Substitutions in a nanobody directed at a Geomonas SCP2 domain-containing protein

The target is an SCP2 domain-containing protein from Geomonas.

Target sequence: MIEPMISEMEAAFCKGVFDKVTVFRFHLEQDTVTIAVGPDGYRVVRGATPEPVDCECSTSAAMFTKIWYDAYRPGLMDFLGGAIRCDNPLLLPGFLKAFGR

Starting nanobody sequence: QVQLVESGGGMVQPGGSLRLSCAASGFTFSSYSMSWVRRAPGKGPEWVSVITADGSQTSYADSVEGRFTISRDNAKNTLYLQMNSLKPEDTALYYCARLNISSEPAGLYWGQGTQVTVSS

Predicted structure:
């Protein structure tokens, strides 16, 4: 499930959305991916790294698929009810924008 | 165990101001992003504002931006909402809510609410 997303990221990447390196970690059921997004590029590490990240999120593969492929934007109850558990949710819109979503 | 208790609501005329407070207990307040949510008569819940755990970033619904200010005092385990230039459309039950974090199981973490009524 994360491999199709990773394969699409280079062509979709938009420079300048973040003015400094901002690091995201997504736990998508059994898959974990860590993505460092900078002003001019990004880097992907499959799995978790030992360092803290700027935004760590857990959600289902189904929810992530809706967000990434179907332009679903999570509503209030998705965050408050825990369908998306995210330590810094204000960074998520920028992440999506950086990859054309 | 998690408790969120809102206060500071009341009746106010249009153009007036109120400051809401939310006393948090039963968890490490400074580790969680917090939100104000409101429910107007006959409507579903609306996200009003959110603030990050350390207070460094905030966001507001378009309908309140420029008029409302979210803030927090992590030493006092308290969340605030300063509401200025109040309009009748701001009449609602206002809830304090804690967002879920990645390392913990999902849960519903909001209080019972405080009523704000804006009318002549």
């Amino acid at each position: 499930m994360i491999e199709p997303m990773i394969s699409e990221m280079e062509a979709a990447f938009c420079k300048g959305v973040f003015d400094k390196v901002t690091v995201f970690r997504f736990h998508l059921e059994q898959d974990t991916v860590t993505i460092a997004v900078g002003p001019d590029g990004y880097r992907v590490v499959r799995g978790a790294t030992p360092e803290p990240v700027d935004c760590e999120c857990s959600t289902s593969a189904a929810m992530f698929t809706k967000i990434w492929y179907d332009a679903y934007r999570p509503g209030l109850m998705d965050f408050l009810g825990g369908a998306i558990r995210c330590d810094n949710p204000l960074l998520l819109p920028g992440f999506l924008k950086a990859f054309g979503r | 165990q998690v408790q969120l208790v809102e206060s500071g609501g009341g009746m106010v005329q249009p153009g007036g101001s109120l400051r809401l407070s939310c006393a948090a207990s039963g968890f490490t307040f400074s580790s969680y992003s917090m939100s104000w949510v409101r429910r107007a008569p006959g409507k579903g819940p609306e996200w009003v504002s959110v603030i990050t755990a350390d207070g460094s970033q905030t966001s507001y619904a378009d309908s309140v931006e420029g008029r409302f200010t979210i803030s927090r005092d992590n030493a006092k385990n308290t969340l605030y909402l300063q509401m200025n230039s109040l309009k009748p459309e701001d009449t609602a039950l206002y809830y304090c809510a804690r967002l879920n974090i990645s390392s913990e199981p999902a849960g519903l973490y909001w209080g019972q609410g405080t009523q704000v009524t804006v009318s002549s």

All structures and binding outcomes here are computed predictions, and none comes from an assay.

Trial 1 makes S102E in CDR3 of the starting nanobody, the first template (both chains are numbered sequentially). S102 lies against target E56 and C57, hydrogen-bonds to target S58, and bonds through its backbone to target R85 and D87. For binding to the target, S102E is predicted to be detrimental. The variant cannot be placed reliably, but a longer, negative side chain probably fits poorly near the acidic E56 and D87.

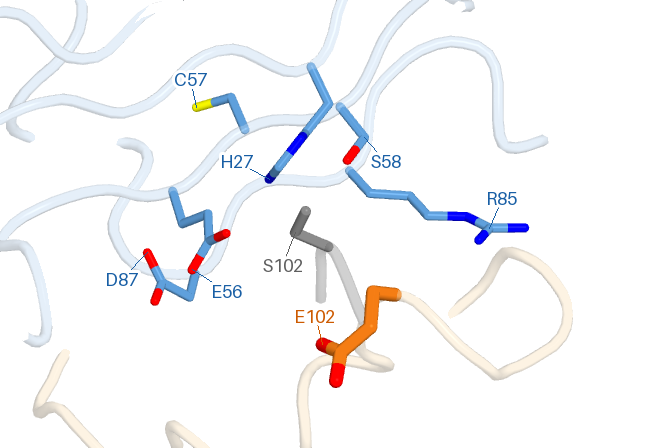
S102E is shown with target H27, E56, C57, S58, R85 and D87, with the old side chain gray, the new one orange and target residues blue. Here and below, any dashes link polar atoms that lie close in one sampled model; the description keeps to bonds found in a majority of the models.

Trial 2 replaces the same serine, and its hydrogen bond to target S58, through S102D. This leaves the nanobody a weaker predicted binder, again without a dependable pose. Aspartate is shorter than glutamate, so their shared charge or the missing hydroxyl is a likelier cause than length alone.

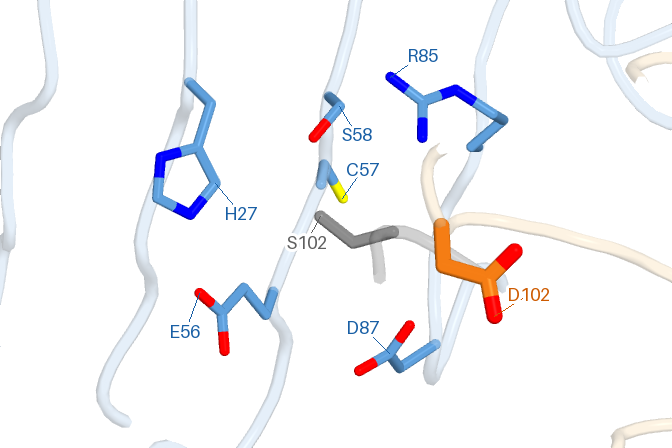
S102D is overlaid on the template's pose, near target E56, C57, S58, R85 and D87.

Trial 3 makes I101D in CDR3, where the isoleucine only grazes target R85, C86 and D87. Its computed effect is to reduce binding. The new contacts are uncertain, though repulsion between the aspartate and target D87 is plausible.

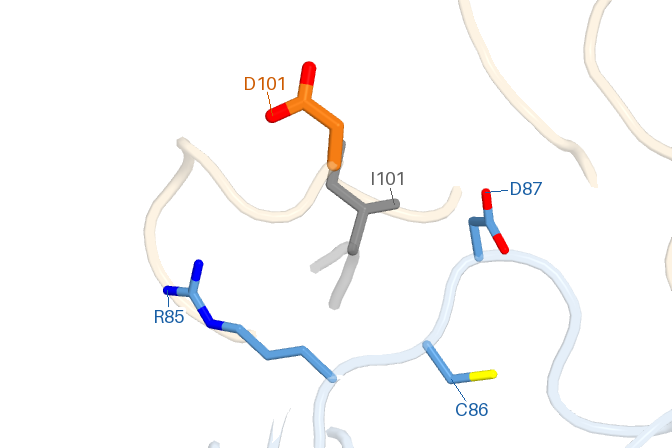
I101D is shown beside target R85, C86 and D87.

Trial 4 tests R98I, at a CDR3 arginine in marginal contact with target L80. Given R98I, binding is expected to be diminished. No reliable complex emerges, and so slight an original contact does not explain the loss.

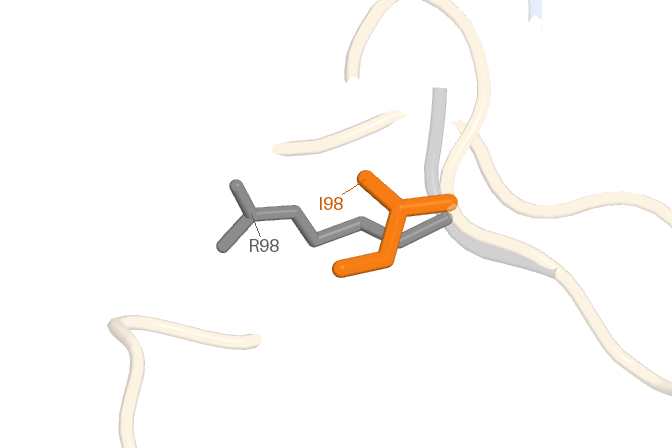
R98I is overlaid on the template's pose, with no target residue near enough to draw.

Trial 5 introduces L99W, enlarging a CDR3 leucine that rests against target L80. The substitution is predicted to be detrimental to binding. The model settles on no clear pose; this template may not readily accommodate the larger ring.

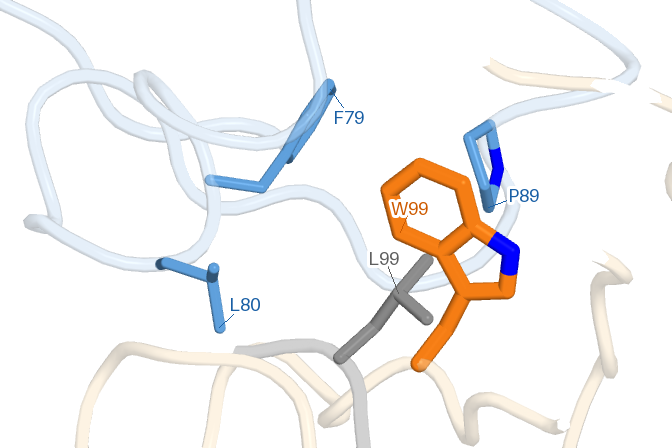
L99W is shown with target F79, L80 and P89.

Trial 6 makes L108M in CDR3, where the leucine lightly touches the target's helical residues M77, L80 and G81. L108M leaves the nanobody a weaker binder in the model. Its placement is uncertain, and since both residues are hydrophobic, the difference may lie in leucine's branched, less flexible shape.

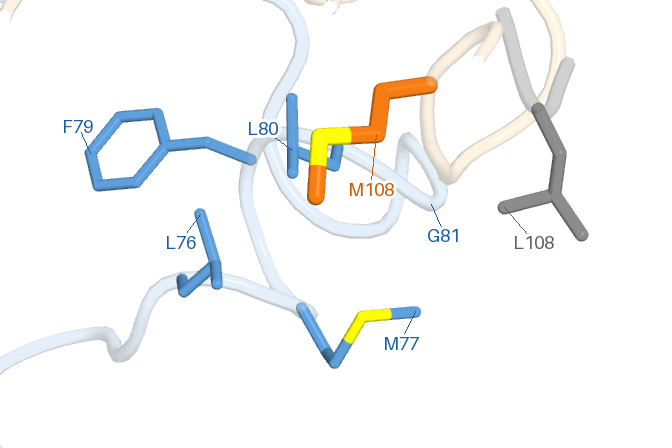
L108M is superimposed on the template's pose beside target L76, M77, F79, L80 and G81.

Trial 7, R98G, removes the side chain of the arginine at the fringe of target L80. The predicted effect is to reduce binding, and no trustworthy pose results. With both isoleucine and glycine disfavored, the arginine may serve to support the shape of CDR3.

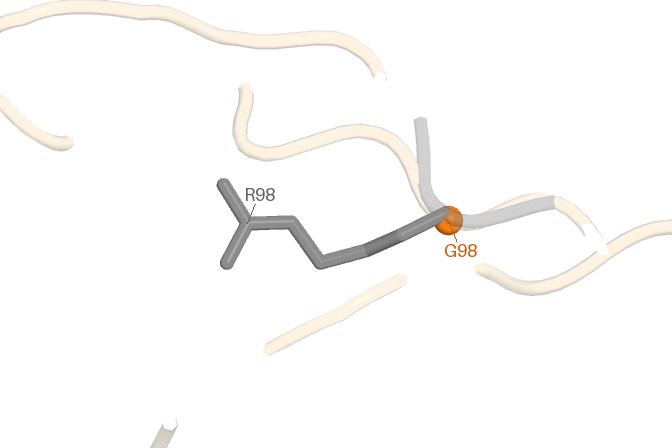
R98G is overlaid on the template's pose, with no target residue in drawing range.

Trial 8 makes Q57M in CDR2, where the glutamine barely reaches target L90 and L91. Given Q57M, the model expects improved binding. The methionine packs against both leucines, and binder I101 gains contact with target D87. A flexible nonpolar side chain probably suits this hydrophobic helical patch better than an amide does. The variant becomes the template.

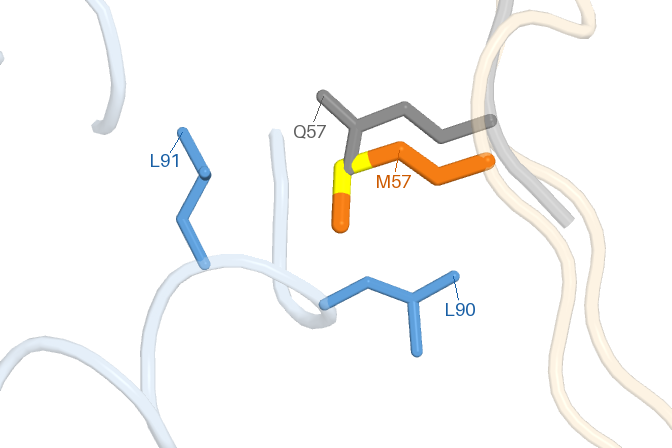
Q57M is shown with target L90 and L91.

Trial 9 tests R98Y, putting an aromatic ring in place of the arginine that skims target L80. For binding, R98Y is predicted to be strongly detrimental. The pose is unresolved, but losses with three very different replacements suggest a structural role specific to arginine.

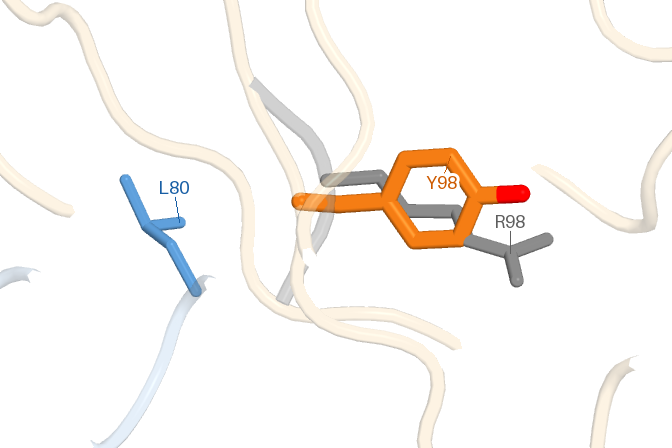
R98Y is superimposed on the template's pose near target L80.

Trial 10 makes A106G, removing a CDR3 methyl group from a residue that sits against target G82. This leaves the nanobody a far weaker predicted binder. The glycine only brushes target G82 and R85, and binder A97 and L99 both lose their packing with target L80. The methyl probably fills a small space and steadies the loop, so its removal is felt at other positions.

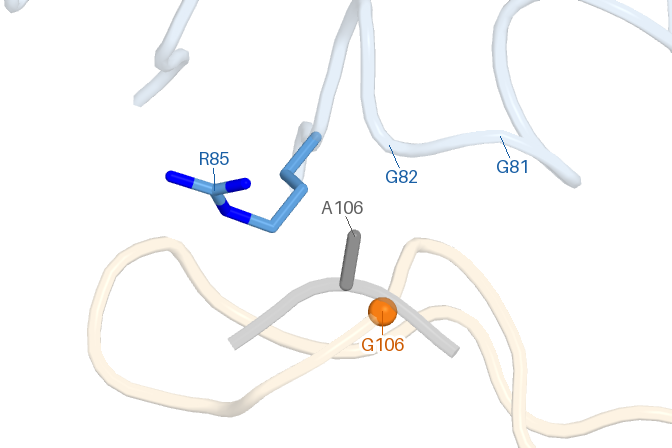
A106G is shown with target G81, G82 and R85.

Trial 11 introduces G107S at the next CDR3 position, which has slight contact with target L80 and G81. The computed effect is to reduce binding sharply. No dependable pose is available; the loop may need glycine's backbone freedom or lack room for a side chain.

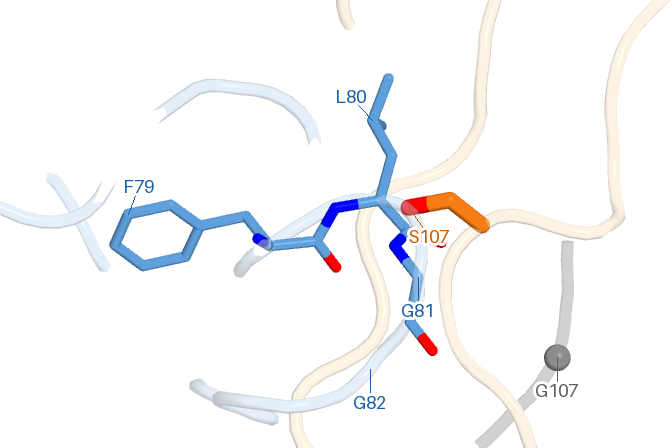
G107S is overlaid on the template's pose beside target F79, L80, G81 and G82.

Trial 12 makes T52N in CDR2, where the threonine lies against target L90. Given T52N, binding is expected to improve. The asparagine makes only glancing contact with target N88 and L90, and binder S59 loses its packing with L90, so the contacts do not explain the gain. An amide may simply suit the polar N88 nearby. T52N joins Q57M in the template.

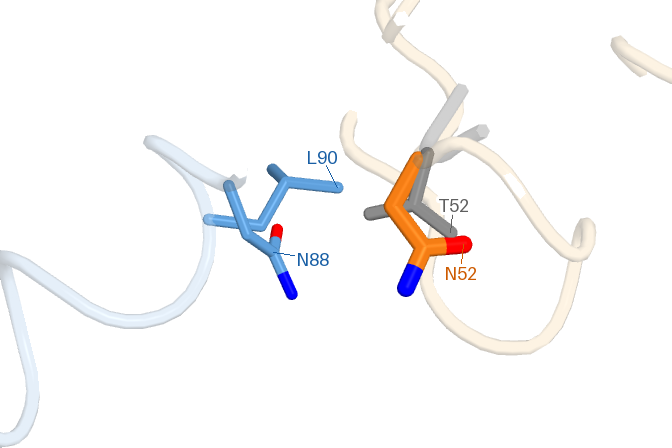
T52N is shown with target N88 and L90.

Trial 13 lengthens a CDR3 side chain by one methylene with N100Q. N100 hydrogen-bonds to the backbone of target F79 and L80, rests against target R85, and shares a backbone-to-backbone bond with target C86. N100Q is predicted to be highly detrimental to binding. The glutamine keeps these contacts except the bond to F79, while binder S102 loses its packing with target E56 and C57 and its backbone bond to target D87. The extra length probably pushes the neighboring loop out of position.

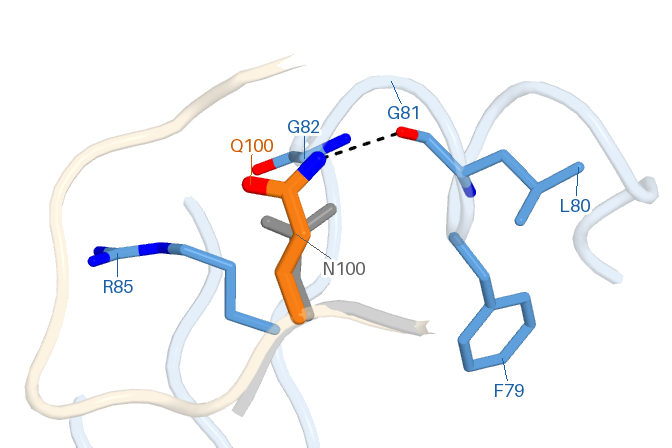
N100Q is shown with target F79, L80, G81, G82 and R85.

Trial 14 makes S103I at a CDR3 serine that scarcely contacts target R85. In the model, this leaves the nanobody a much weaker binder. The variant has no reliable placement, and the cause may lie within the loop itself.

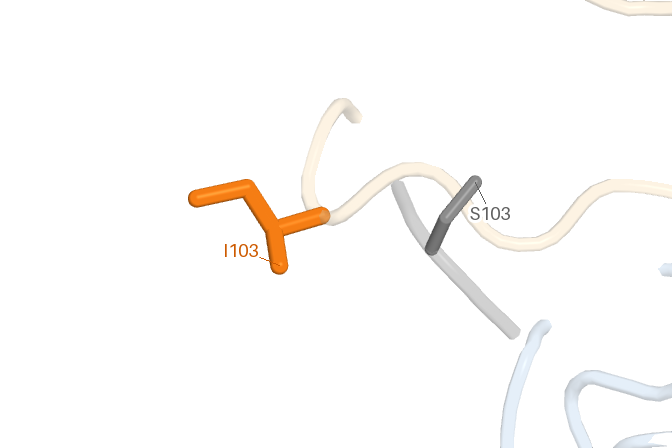
S103I is overlaid on the template's pose, with no target residue close enough to show.

Trial 15, S103A, removes only the hydroxyl from the same serine near target R85. The predicted effect is to reduce binding greatly, again with the pose unresolved. Bulk cannot explain both results at this position, which suggests that the hydroxyl helps hold CDR3 in shape.

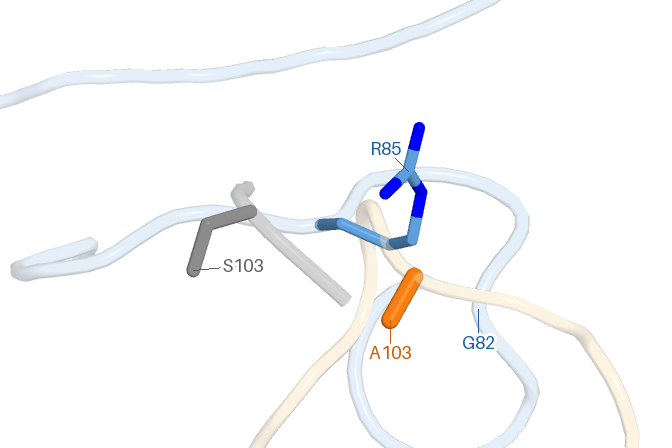
S103A is superimposed on the template's pose near target G82 and R85.

Trial 16 repeats I101D in the current template, where the isoleucine now packs against target D87. Given I101D, binding is expected to be greatly diminished. The aspartate only grazes target R85, C86 and D87, and binder S102 loses its hydrogen bonds to target S58 and D87. Repulsion from D87 probably loosens this stretch of the loop.

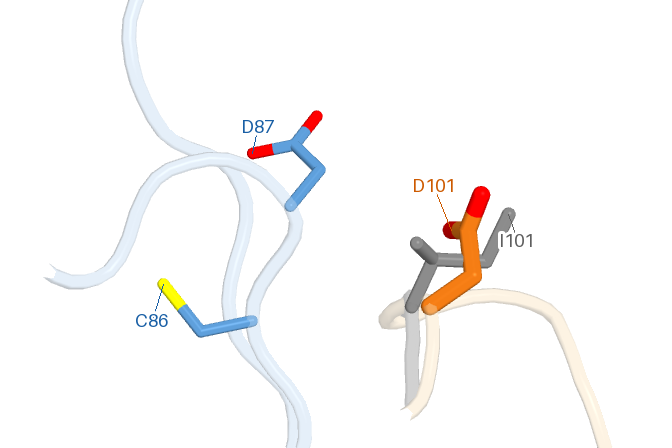
I101D is shown with target C86 and D87.

Trial 17 makes I101K, replacing the same isoleucine against target D87 with a basic residue. For binding to the target, I101K is predicted to be beneficial. The lysine keeps the contact with D87, and binder S102 gains further hydrogen bonding with target S58, involving the backbone of each. No salt bridge is modelled, but the opposite responses to lysine and aspartate suggest that charge complementarity matters here. I101K is carried into the template.

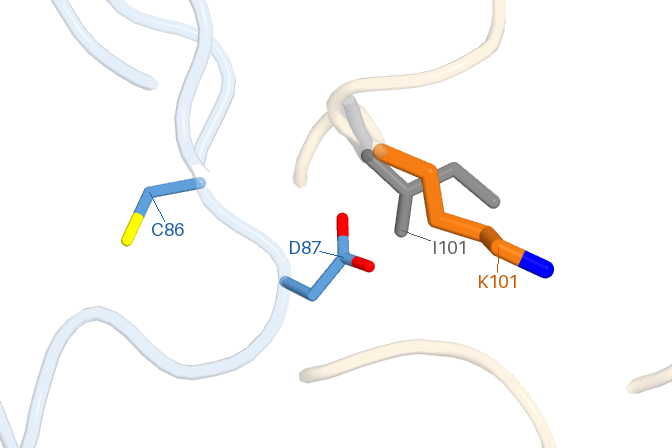
I101K is shown with target C86 and D87.

Trial 18 tests S33T in CDR1, where the serine hydrogen-bonds to the backbone of target D87. S33T leaves the nanobody about as good a binder in the prediction. The threonine keeps the bond and adds packing with target P89, apparently to little advantage. The template retains serine.

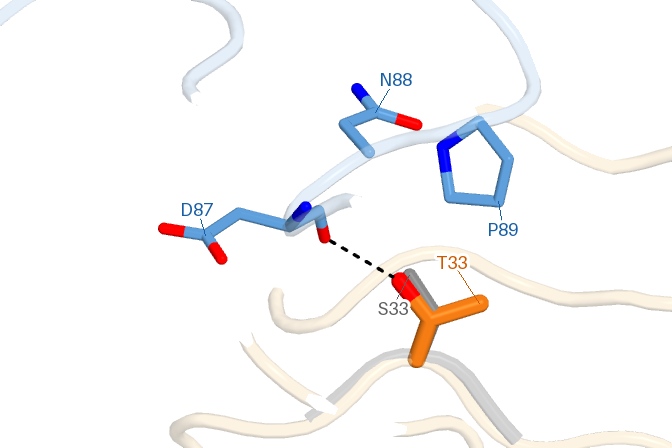
S33T is shown with target D87, N88 and P89.

Trial 19 repeats L99W, with the leucine now resting against target L80 and P89. The computed effect is to leave binding about as it was. The tryptophan packs with target F79 and P89, binder S33 and K101 gain hydrogen bonds to target N88 and R85 respectively, and binder P45 meets target M77. However, binder A97 loses target L80, and binder N100 loses its bonds to the backbone of target F79 and L80. Gains and losses appear to cancel, and the template is unchanged. The contrast with trial 5 suggests that tolerance for this ring depends on the rest of the sequence.

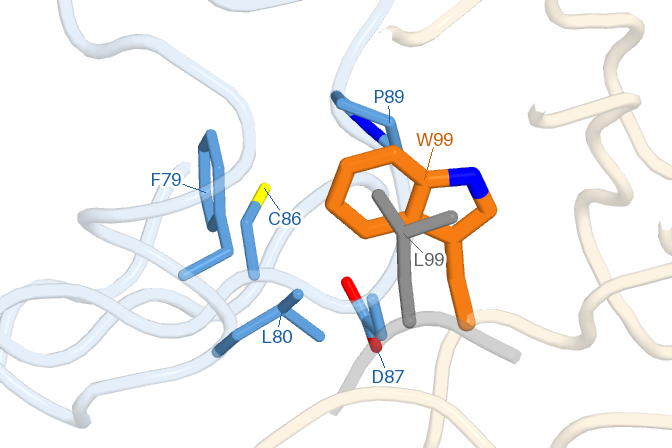
L99W is shown with target F79, L80, C86, D87 and P89.

The best design in the series is that of trial 17, which carries T52N, Q57M and I101K. It is predicted to bind far better than the starting nanobody, and its interface is modelled with confidence.

Final sequence: QVQLVESGGGMVQPGGSLRLSCAASGFTFSSYSMSWVRRAPGKGPEWVSVINADGSMTSYADSVEGRFTISRDNAKNTLYLQMNSLKPEDTALYYCARLNKSSEPAGLYWGQGTQVTVSS

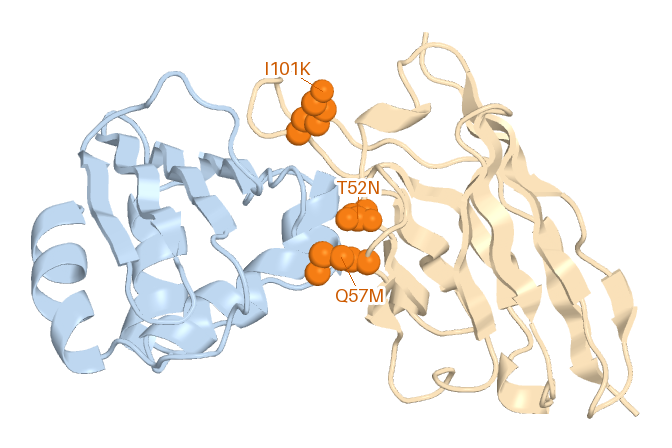
The final complex is shown with the target pale blue, the binder pale orange and the side chains from T52N, Q57M and I101K as orange spheres.

The predictions favor a binder whose CDR3 makes a closely fitted polar network with the target. Binder position 100 needs the reach of asparagine to bond with the backbone of target F79 and L80. Position 102 favors a small hydroxyl side chain beside the target strand from E56 to S58, and position 101 favors lysine next to target D87. Serine or threonine at binder position 33 supplies a further bond to the backbone of D87.

Around this network, the predictions favor nonpolar residues against the target's helices. Binder V37 and W47 cover target L76, binder A97, L99, L108 and W110 surround target L80, and binder V50 and M57 meet target L90, with M57 also reaching L91. Asparagine is preferred to threonine at binder position 52, which lies against target N88 in the final model.

The predictions disfavor acidic residues at binder positions 101 and 102, a longer amide at 100 and methionine at 108, while tryptophan at 99 is neutral at best. They also favor keeping binder R98, S103, A106 and G107, which touch little of the target but probably maintain the shape of CDR3.